Antibody recognition of a cyanobacterial DNA cytosine methyltransferase

A glutamate on a β-strand marked one side of the site on this DNA cytosine methyltransferase from Cyanophyceae. A proline-rich loop and the end of a helix made up much of the rest. The binder was an antibody Fv. Every structure and binding outcome described here was predicted, and nothing was measured.

Target sequence: MINKVADNSQISFQGDSYIHWINHLLQPKINSKLPVVVDLFAGCGGLSLGFEAQGFPTISFENNTDAATTYSLNLQGECHCLTLKETTPLPPFKVLIGGPPCQPFSVGGKQKGLGDKRDGFPIFTKAVEIHQPDIFLIENVRGLLYKSRFHLEQLIKVFQNFNYLVEFKLLNAVISGSLDR

Starting Fv: VH: EVQLQESGPSLVKPSQTLSLTCSVTGDSVTNQWWSWIRKFPGNKLEYMGYITISGSTYYHPSLKSRISITRDTSKNQHYLQLSSVTTEDTATYYCANFFLEYWGEGTLVTVSA VL: DIVLTQSPATLSVTPGDSVSLSCRASQSVKKYLHWYQQKSHESPRLLIKYVKYRESGIPSRFSGSGSGTDFTLSINSVETEDFGMYFCQQNLEPNSTFGGGTKLEIK

Here is the predicted structure of the unmutated complex.
């Protein structure tokens, strides 16, 4: 049962109200009956924050200590500070999200990029293979598109072979702050 | 290269509190979740509970009234306390990471009058 | 609690034999089933995670299979260093549980 998670806080943005408003924003209510979201290569928690705002519990993995600390300060979910490997154990979950680092691929006749330790995509694809989440979301795949569309197509085929319907959407990386006049 | 080492008394009298320390080297105690497990005579393993990065805990329901798992970040240690022990608590006690990938060496604790 | 039942309790073999160890769960644990080895005077060692994925450094003679409630650890051509206790473990739920173990011993 999904309960109301909205808080009707008509809060004044003056002194004390601003502090109250900030505390409300930084501590979303988690519904423990919703599916667990695992966030690989979580960074500071941008993807996970959107899921927590909708009540989803999150568990994240990030090897950068400062980013993991930021995650823990801003989210209710726990951030494991460790370096992921292809079979790093994960708790049970239904939703897998992340922004795996996109490492350089060889351009030209010798294509050997999938063995690079800095490439996070094999870790993500192995997690999908092992855990078979209902849904996965990968952010920040622009590097694959610009450097090697062939490798993006290969990645999509890998997930299709795991019996997923795969959708790719190029997000606009430019957000303008100009007023529309 | 994370290493875990249990320490504490090897003999505890009934009704006392069993207190064990797990010393962590090669990683910060605040970077992962940590678990305690015990092995009874006769090779039965029991998962006792864990502590999370935020300090939240989970305890096996049969132990919930008697168990406490805590940590000290300045010493890079986490701790097990089990109160009101009986001879049935005689076991080898292990600390491990949450996913049980690596374990301490274990310490035998005997509860005896 | 999810009960894991291991059989046989003891398995006596000669080095070179191939063996299978069984773990049966009282309810589905999906793929959240793992195998550990414990030799005398040692701590448990993770062998196989998620049913079939060997931990780094585990010889290829160890393999795992199964799903849901029925799982098998296979050792192809047992070596003398393989004798000891074997445990299955589930962590589908926070209340993780272990099987009662199978002792692999020299005949």
């Amino acid at each position: 049962m999904i309960n109301k998670v909205a808080d009707n806080s008509q809060i004044s943005f003056q002194g004390d109200s601003y502090i109250h408003w900030i505390n409300h924003l930084l501590q979303p209510k988690i519904n423990s009956k919703l599916p667990v979201v695992v966030d690989l290569f979580a960074g500071c928690g941008g993807l996970s924050l959107g899921f927590e705002a909708q009540g989803f519990p999150t568990i994240s993995f990030e090897n950068n200590t400062d980013a993991a600390t930021t995650y823990s300060l801003n989210l209710q979910g726990e951030c494991h500070c460790l370096t992921l490997k292809e079979t790093t154990p994960l708790p049970p979950f239904k939703v897998l999200i992340g922004g795996p680092p996109c490492q350089p691929f060889s351009v030209g006749g010798k294509q050997k990029g999938l063995g690079d330790k800095r490439d996070g995509f094999p870790i993500f694809t192995k997690a999908v293979e092992i855990h078979q989440p209902d849904i996965f979301l990968i952010e920040n795949v622009r590097g694959l598109l610009y450097k090697s569309r062939f490798h993006l197509e290969q990645l999509i085929k890998v997930f299709q072979n795991f019996n997923y319907l795969v959708e790719f959407k190029l997000l606009n990386a430019v957000i303008s702050g100009s007023l529309d006049r | 290269e994370v290493q875990l080492q249990e320490s504490g008394p090897s003999l505890v009298k009934p009704s006392q509190t069993l207190s064990l320390t797990c010393s962590v080297t090669g990683d910060s105690v605040t970077n992962q979740w940590w678990s305690w497990i015990r092995k009874f005579p006769g090779n039965k393993l029991e998962y006792m509970g864990y502590i999370t990065i935020s300090g939240s805990t989970y305890y096996h329901p049969s132990l919930k009234s008697r168990i406490s798992i805590t940590r000290d970040t300045s010493k890079n240690q986490h701790y097990l306390q089990l109160s009101s022990v009986t001879t049935e608590d005689t076991a080898t006690y292990y600390c491990a990471n949450f996913f049980l990938e690596y374990w301490g060496e274990g310490t035998l604790v005997t509860v005896s009058a | 609690d999810i009960v894991l039942t291991q059989s046989p309790a003891t398995l006596s073999v000669t080095p070179g034999d191939s063996v299978s160890l069984s773990c049966r769960a009282s309810q589905s644990v999906k793929k959240y089933l793992h195998w550990y080895q414990q030799k005398s005077h040692e701590s448990p060692r993770l062998l196989i995670k998620y049913v079939k994925y060997r931990e780094s450094g585990i010889p290829s003679r160890f393999s795992g299979s199964g799903s849901g409630t029925d799982f098998t650890l296979s050792i192809n051509s047992v070596e003398t260093e393989d004798f000891g206790m074997y445990f299955c473990q589930q962590n589908l739920e926070p209340n993780s549980t272990f099987g009662g173990g199978t002792k692999l011993e020299i005949k």

Residues were numbered sequentially along each chain. At the start, heavy-chain CDR-H1 and CDR-H2 met target Glu78 and His80, while heavy-chain Phe99 lay against the target loop at Pro89, Leu90 and Pro91. Light-chain tyrosines spanned that loop and the target's helical Ile130 and His131. Each variant was compared with its parent, the best design up to that point.

1. Glutamate in place of light-chain Leu92, in CDR-L3, left predicted affinity about the same. The leucine had rested on target Pro92, whereas the glutamate found no lasting partner, suggesting that this contact contributed little. Leucine was retained.

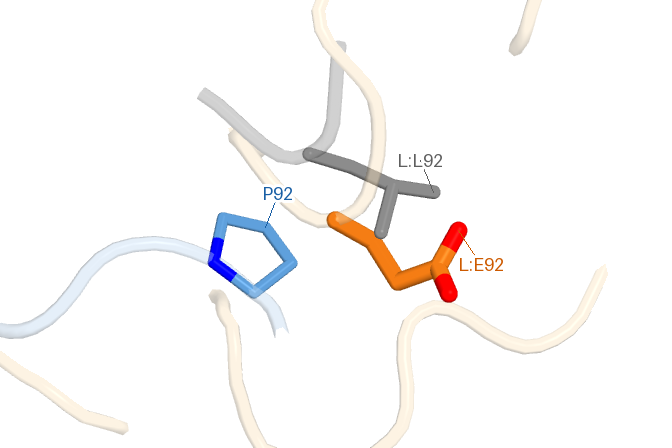
Glutamate in place of light-chain Leu92 near target Pro92, with the old side chain gray, the new one orange and the target blue. Each close-up shows one of several predicted models, with close polar atoms joined by dashes; the text goes by what most predictions agree on, which may be fewer bonds.

2. With tyrosine in place of heavy-chain Phe98, in CDR-H3, predicted affinity rose. The phenylalanine had made no steady target contact, and the tyrosine only grazed target Pro91 and Pro92. Elsewhere, light-chain Lys31 gained a hydrogen bond to the backbone of target Glu129, and light-chain Leu92 left target Pro92. The benefit may therefore have been indirect. This variant became the parent.

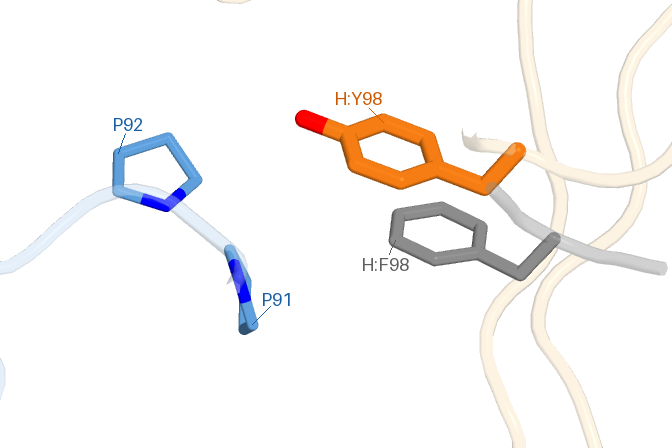
Tyrosine in place of heavy-chain Phe98, with target Pro91 and Pro92.

3. Isoleucine in place of heavy-chain Phe99, also in CDR-H3, made predicted binding far weaker. The ring had covered target Pro89, Leu90 and Pro91, and without it the Fv could not be placed reliably. Aromatic faces stack well against prolines, which a smaller, branched side chain probably could not imitate. Phenylalanine stayed.

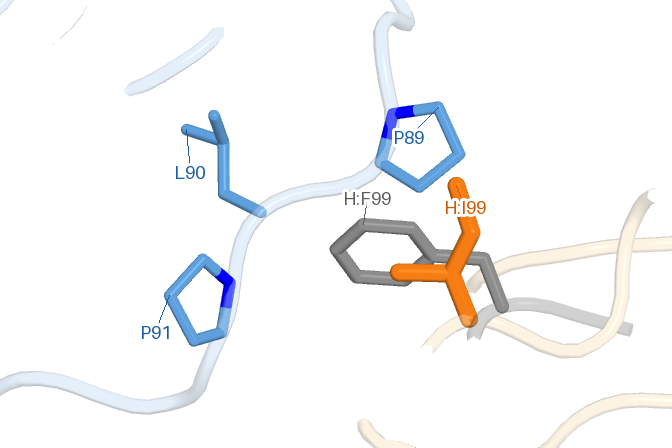
Isoleucine in place of heavy-chain Phe99, with target Pro89, Leu90 and Pro91.

4. The variant with leucine in place of heavy-chain Trp33, in CDR-H1, was expected to be a much weaker binder and was dropped. In the parent, the tryptophan packed against target Ile59, Glu78, His80 and Pro91 and hydrogen-bonded to Glu78 and His80. No dependable complex emerged with leucine, plausibly because it lacks both the indole's breadth and its hydrogen-bond donor.

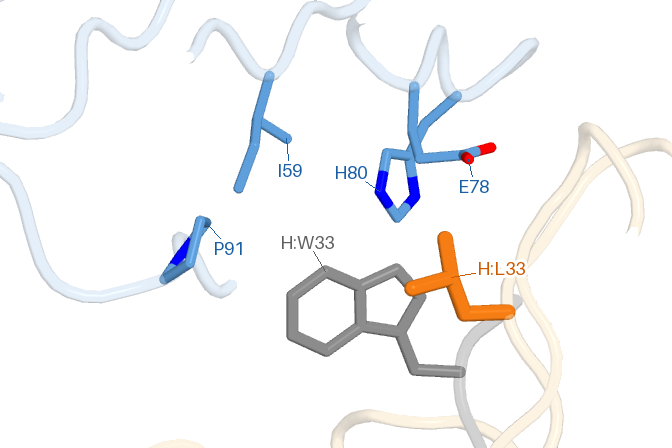
Leucine in place of heavy-chain Trp33, with target Ile59, Glu78, His80 and Pro91.

5. With tryptophan in place of light-chain Tyr53, in CDR-L2, predicted affinity fell sharply. The tyrosine had lain against target Thr87, Lys126 and Ile130. The larger ring may have been too bulky there, although the variant's structure was too uncertain to show a clash. The parent was kept.

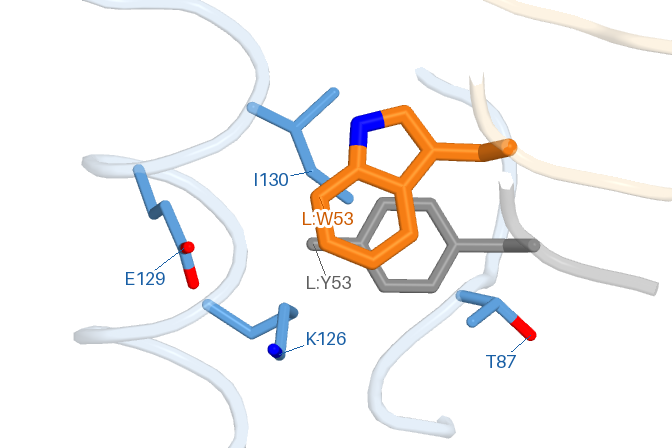
Tryptophan in place of light-chain Tyr53, with target Thr87, Lys126, Glu129 and Ile130.

6. Leucine in place of heavy-chain Ile53 and lysine in place of heavy-chain Ser54 gave a variant predicted to bind more tightly. Both lay in CDR-H2. The leucine preserved packing against target Glu78 and His80, and its backbone gained a hydrogen bond to Glu78. The lysine gave up serine's side-chain bond to that glutamate but reached the backbone of target Ser72, Leu75 and Gln76. A long, positive side chain suits backbone carbonyls beside an acid, though neither replacement was tested alone. Both were carried forward.

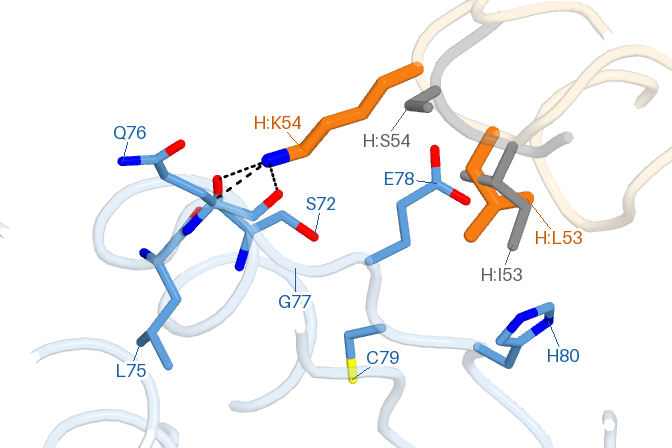
Leucine and lysine in place of heavy-chain Ile53 and Ser54, with target Ser72, Leu75, Gln76, Glu78 and His80.

7. Threonine in place of heavy-chain Phe99 greatly lowered predicted affinity and was discarded. The model no longer settled on a binding arrangement. Small and partly polar, threonine presumably could not cover the nonpolar surface of target Pro89, Leu90 and Pro91 as the ring had.

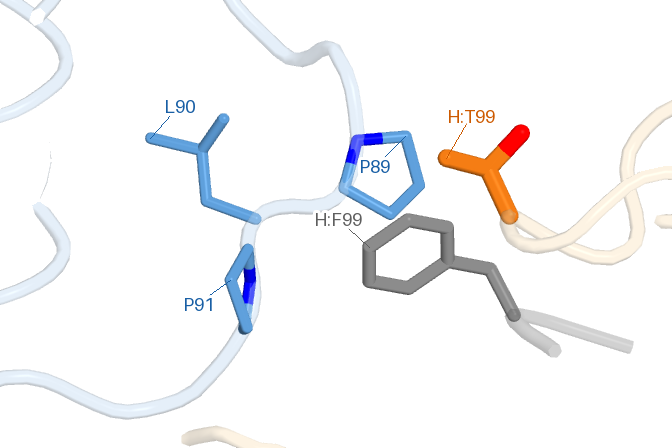
Threonine in place of heavy-chain Phe99, with target Pro89, Leu90 and Pro91.

8. With tryptophan in place of light-chain Lys49, predicted binding was far weaker. This framework lysine had lain against target Thr87, hydrogen-bonding to its backbone and side chain. A rigid indole probably could not reproduce that geometry, and the variant had no trustworthy fit to the target. Lysine remained.

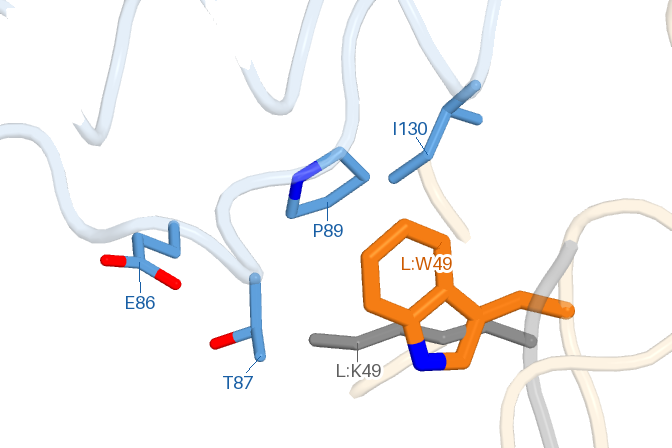
Tryptophan in place of light-chain Lys49, with target Glu86, Thr87, Pro89 and Ile130.

9. Leucine in place of heavy-chain Phe99, together with phenylalanine in place of light-chain Tyr32, sent predicted affinity steeply down. The CDR-L1 tyrosine had contacted target Pro92 and His131 and hydrogen-bonded to the histidine. The pair removed both its hydroxyl and the heavy-chain ring on the proline loop. The resulting complex was uncertain, the two effects could not be separated, and neither replacement was kept.

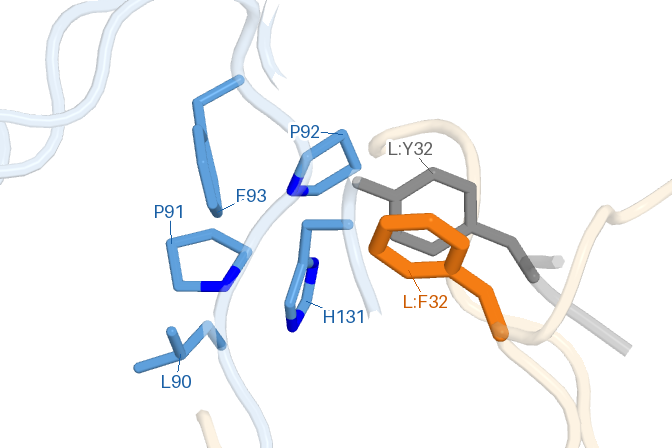
Phenylalanine in place of light-chain Tyr32, with target Pro91, Pro92 and His131.

10. Leucine in place of heavy-chain Phe99, now with phenylalanine in place of light-chain Tyr50, gave a variant predicted to bind much more weakly. That CDR-L2 tyrosine had bridged target Pro89, Ile130 and His131 while hydrogen-bonding to the backbone of target Leu90. No clear docking survived. Losing the hydroxyl may have mattered, but losing the heavy-chain ring could have sufficed. The parent stood.

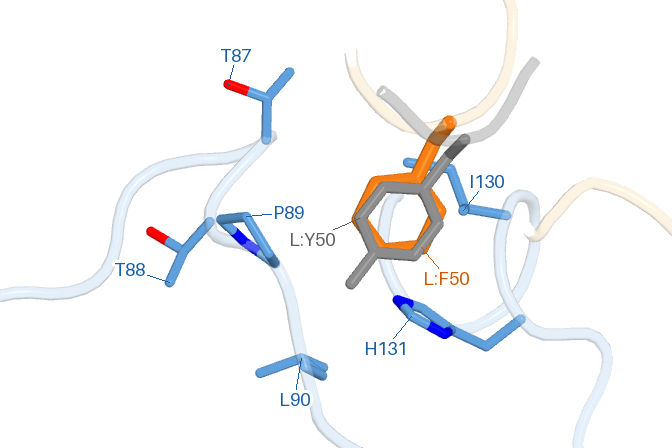
Phenylalanine in place of light-chain Tyr50, with target Pro89, Leu90, Ile130 and His131.

11. Valine in place of light-chain Asn91, in CDR-L3, weakened predicted binding and was set aside. Either residue merely brushed target Pro92, so the local contacts did not explain the result. Other contacts shifted in both directions: heavy-chain Phe99 exchanged target Pro91 for His80, for example, and heavy-chain Trp33 lost its hydrogen bond to target Glu78.

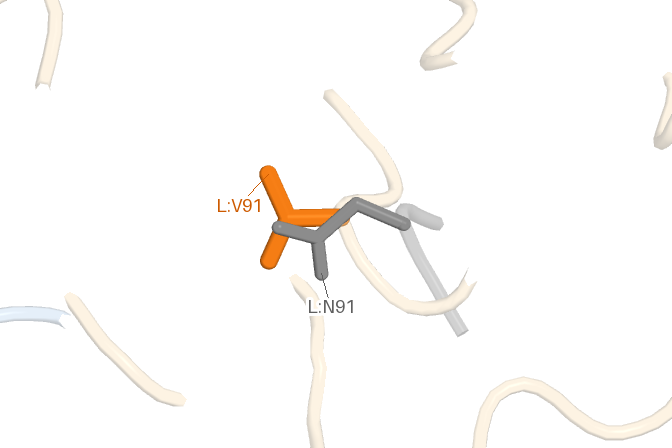
Valine in place of light-chain Asn91, with no target residue near enough to be drawn.

12. Arginine in place of heavy-chain Lys54 left predicted binding essentially unchanged. It reproduced the lysine's contacts with target Ser72, Leu75, Gln76 and Glu78 and added a hydrogen bond to the backbone of target Gly77. Either long, positive donor apparently served, and lysine was retained.

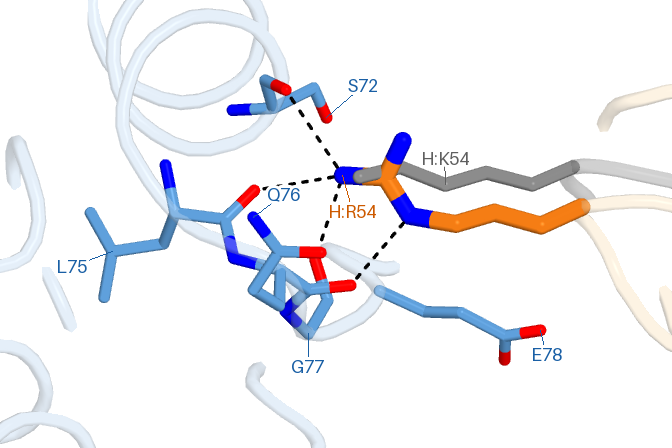
Arginine in place of heavy-chain Lys54, with target Ser72 and Leu75 through Glu78.

13. The variant with glutamine in place of heavy-chain Glu101 and isoleucine in place of light-chain Tyr53 was expected to be a stronger binder. Both positions lost contact. The glutamine, in CDR-H3, only skimmed target Pro89, where glutamate had packed, and the isoleucine kept target Ile130 but not Thr87 or Lys126. Elsewhere, heavy-chain Trp33 and Tyr98 settled onto target Pro91, and light-chain Lys30 no longer lay near the like charge of target Lys94, although hydrogen bonds to target Glu78 and Thr87 were lost. Better overall seating was a plausible cause, with neither replacement separately creditable. This variant became the parent.

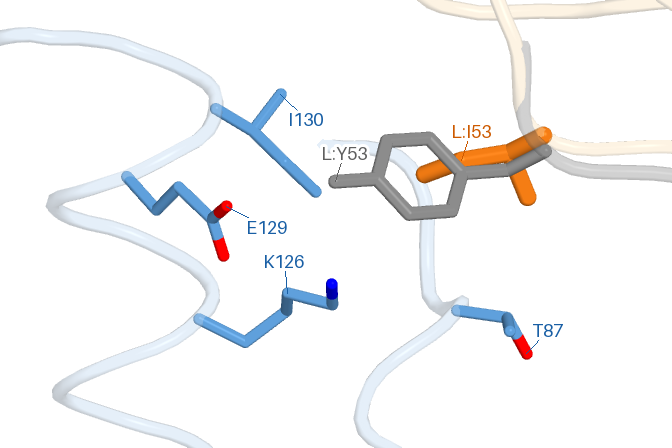
Isoleucine in place of light-chain Tyr53, with target Thr87, Lys126, Glu129 and Ile130.

14. With aspartate in place of heavy-chain Lys54, predicted affinity fell a long way. In this parent the lysine hydrogen-bonded to the backbone of target Ser72, Leu75, Gln76 and Gly77. Aspartate lost those bonds and set a negative charge near target Glu78, so repulsion probably compounded the loss. Lysine stayed.

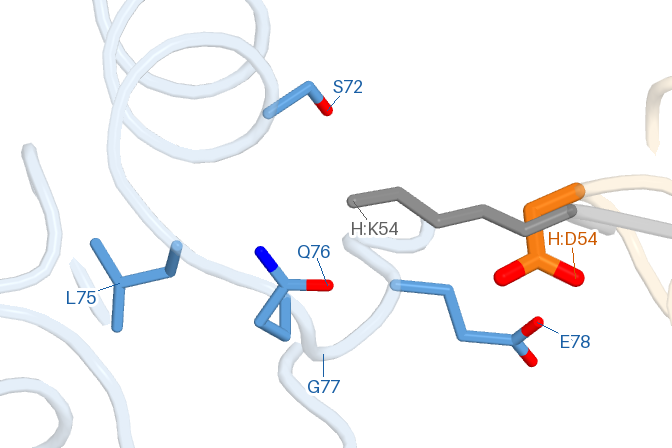
Aspartate in place of heavy-chain Lys54, with target Ser72 and Leu75 through Glu78.

15. Tyrosine in place of heavy-chain Phe99 and aspartate in place of light-chain Asn91 made predicted binding weaker. The new ring still covered target Pro89, Leu90 and Pro91, while the aspartate lost asparagine's faint touch on target Pro92. Heavy-chain Thr52 regained a hydrogen bond to target Glu78, but heavy-chain Lys54 released target Ser72 and Leu75, and heavy-chain Tyr98 no longer packed against target Pro91. Either replacement could have been responsible, and both were dropped.

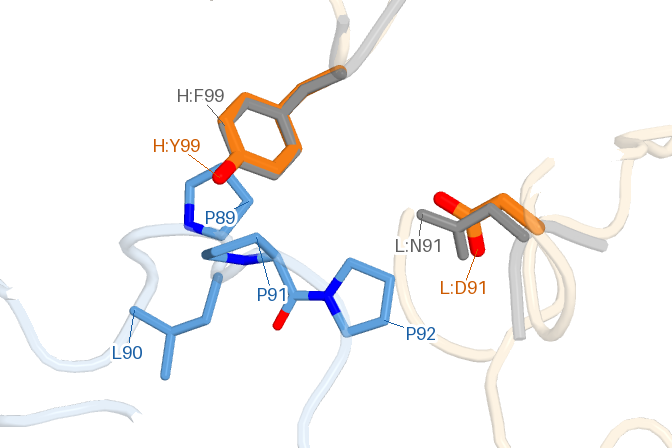
Tyrosine in place of heavy-chain Phe99 and aspartate in place of light-chain Asn91, with target Pro89 through Pro92.

16. With lysine in place of heavy-chain Phe99 and isoleucine in place of light-chain Tyr50, the Fv was predicted to bind far more weakly. Both rings had rested on target Pro89, and the tyrosine had bonded to the backbone of target Leu90. Removing them and offering a charge to this nonpolar loop probably explained why no reliable complex was obtained. The parent was kept.

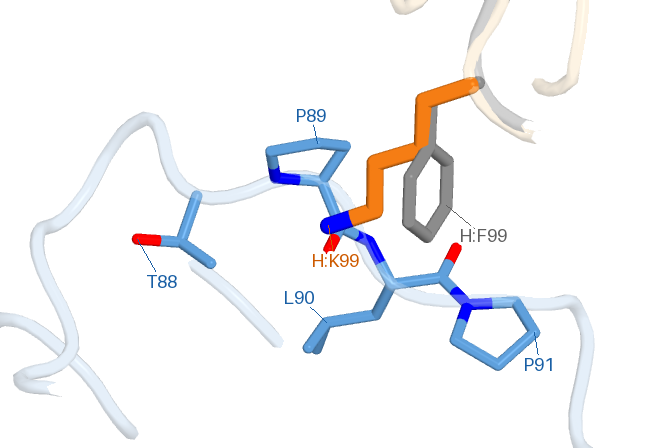
Lysine in place of heavy-chain Phe99, overlaid on the parent's pose, with target Thr88 through Pro91.

The best design was variant 13, predicted to bind far more tightly than the starting Fv, with a confidently modelled interface. Its replacements were heavy-chain Leu53, Lys54, Tyr98 and Gln101 and light-chain Ile53.

Final Fv: VH: EVQLQESGPSLVKPSQTLSLTCSVTGDSVTNQWWSWIRKFPGNKLEYMGYITLKGSTYYHPSLKSRISITRDTSKNQHYLQLSSVTTEDTATYYCANYFLQYWGEGTLVTVSA VL: DIVLTQSPATLSVTPGDSVSLSCRASQSVKKYLHWYQQKSHESPRLLIKYVKIRESGIPSRFSGSGSGTDFTLSINSVETEDFGMYFCQQNLEPNSTFGGGTKLEIK

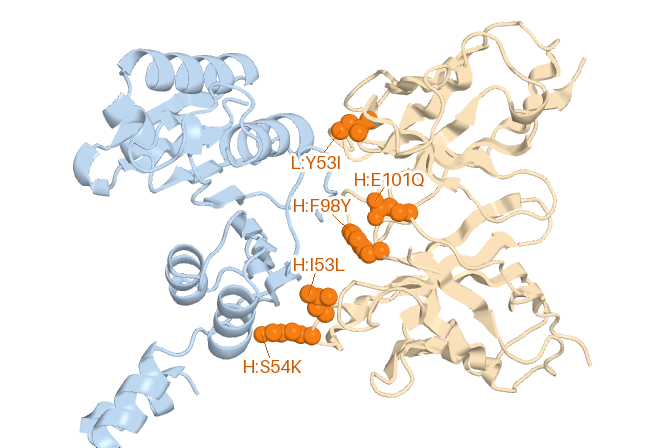
The final complex, with the target pale blue, the binder pale orange and the side chains that differ from the start as orange spheres.

Against this target, the predictions favored aromatic cover for the proline loop and its surroundings: heavy-chain Phe99 on target Pro89 through Pro91, heavy-chain Tyr98 beside it, and heavy-chain Trp33 reaching across to target Glu78 and His80. They also favored lysine or arginine at heavy-chain position 54, donating hydrogen bonds to the target backbone near Glu78, and light-chain Lys49 at target Thr87. Light-chain Tyr32 and Tyr50 linked the loop to the helix, though neither was varied alone, and isoleucine at light-chain position 53 sufficed against target Ile130 when accompanied by heavy-chain Gln101. The predictions argued against nonaromatic residues at heavy-chain position 99, leucine at heavy-chain 33, aspartate at heavy-chain 54, valine at light-chain 91, and bulky tryptophan at light-chain 49 or 53.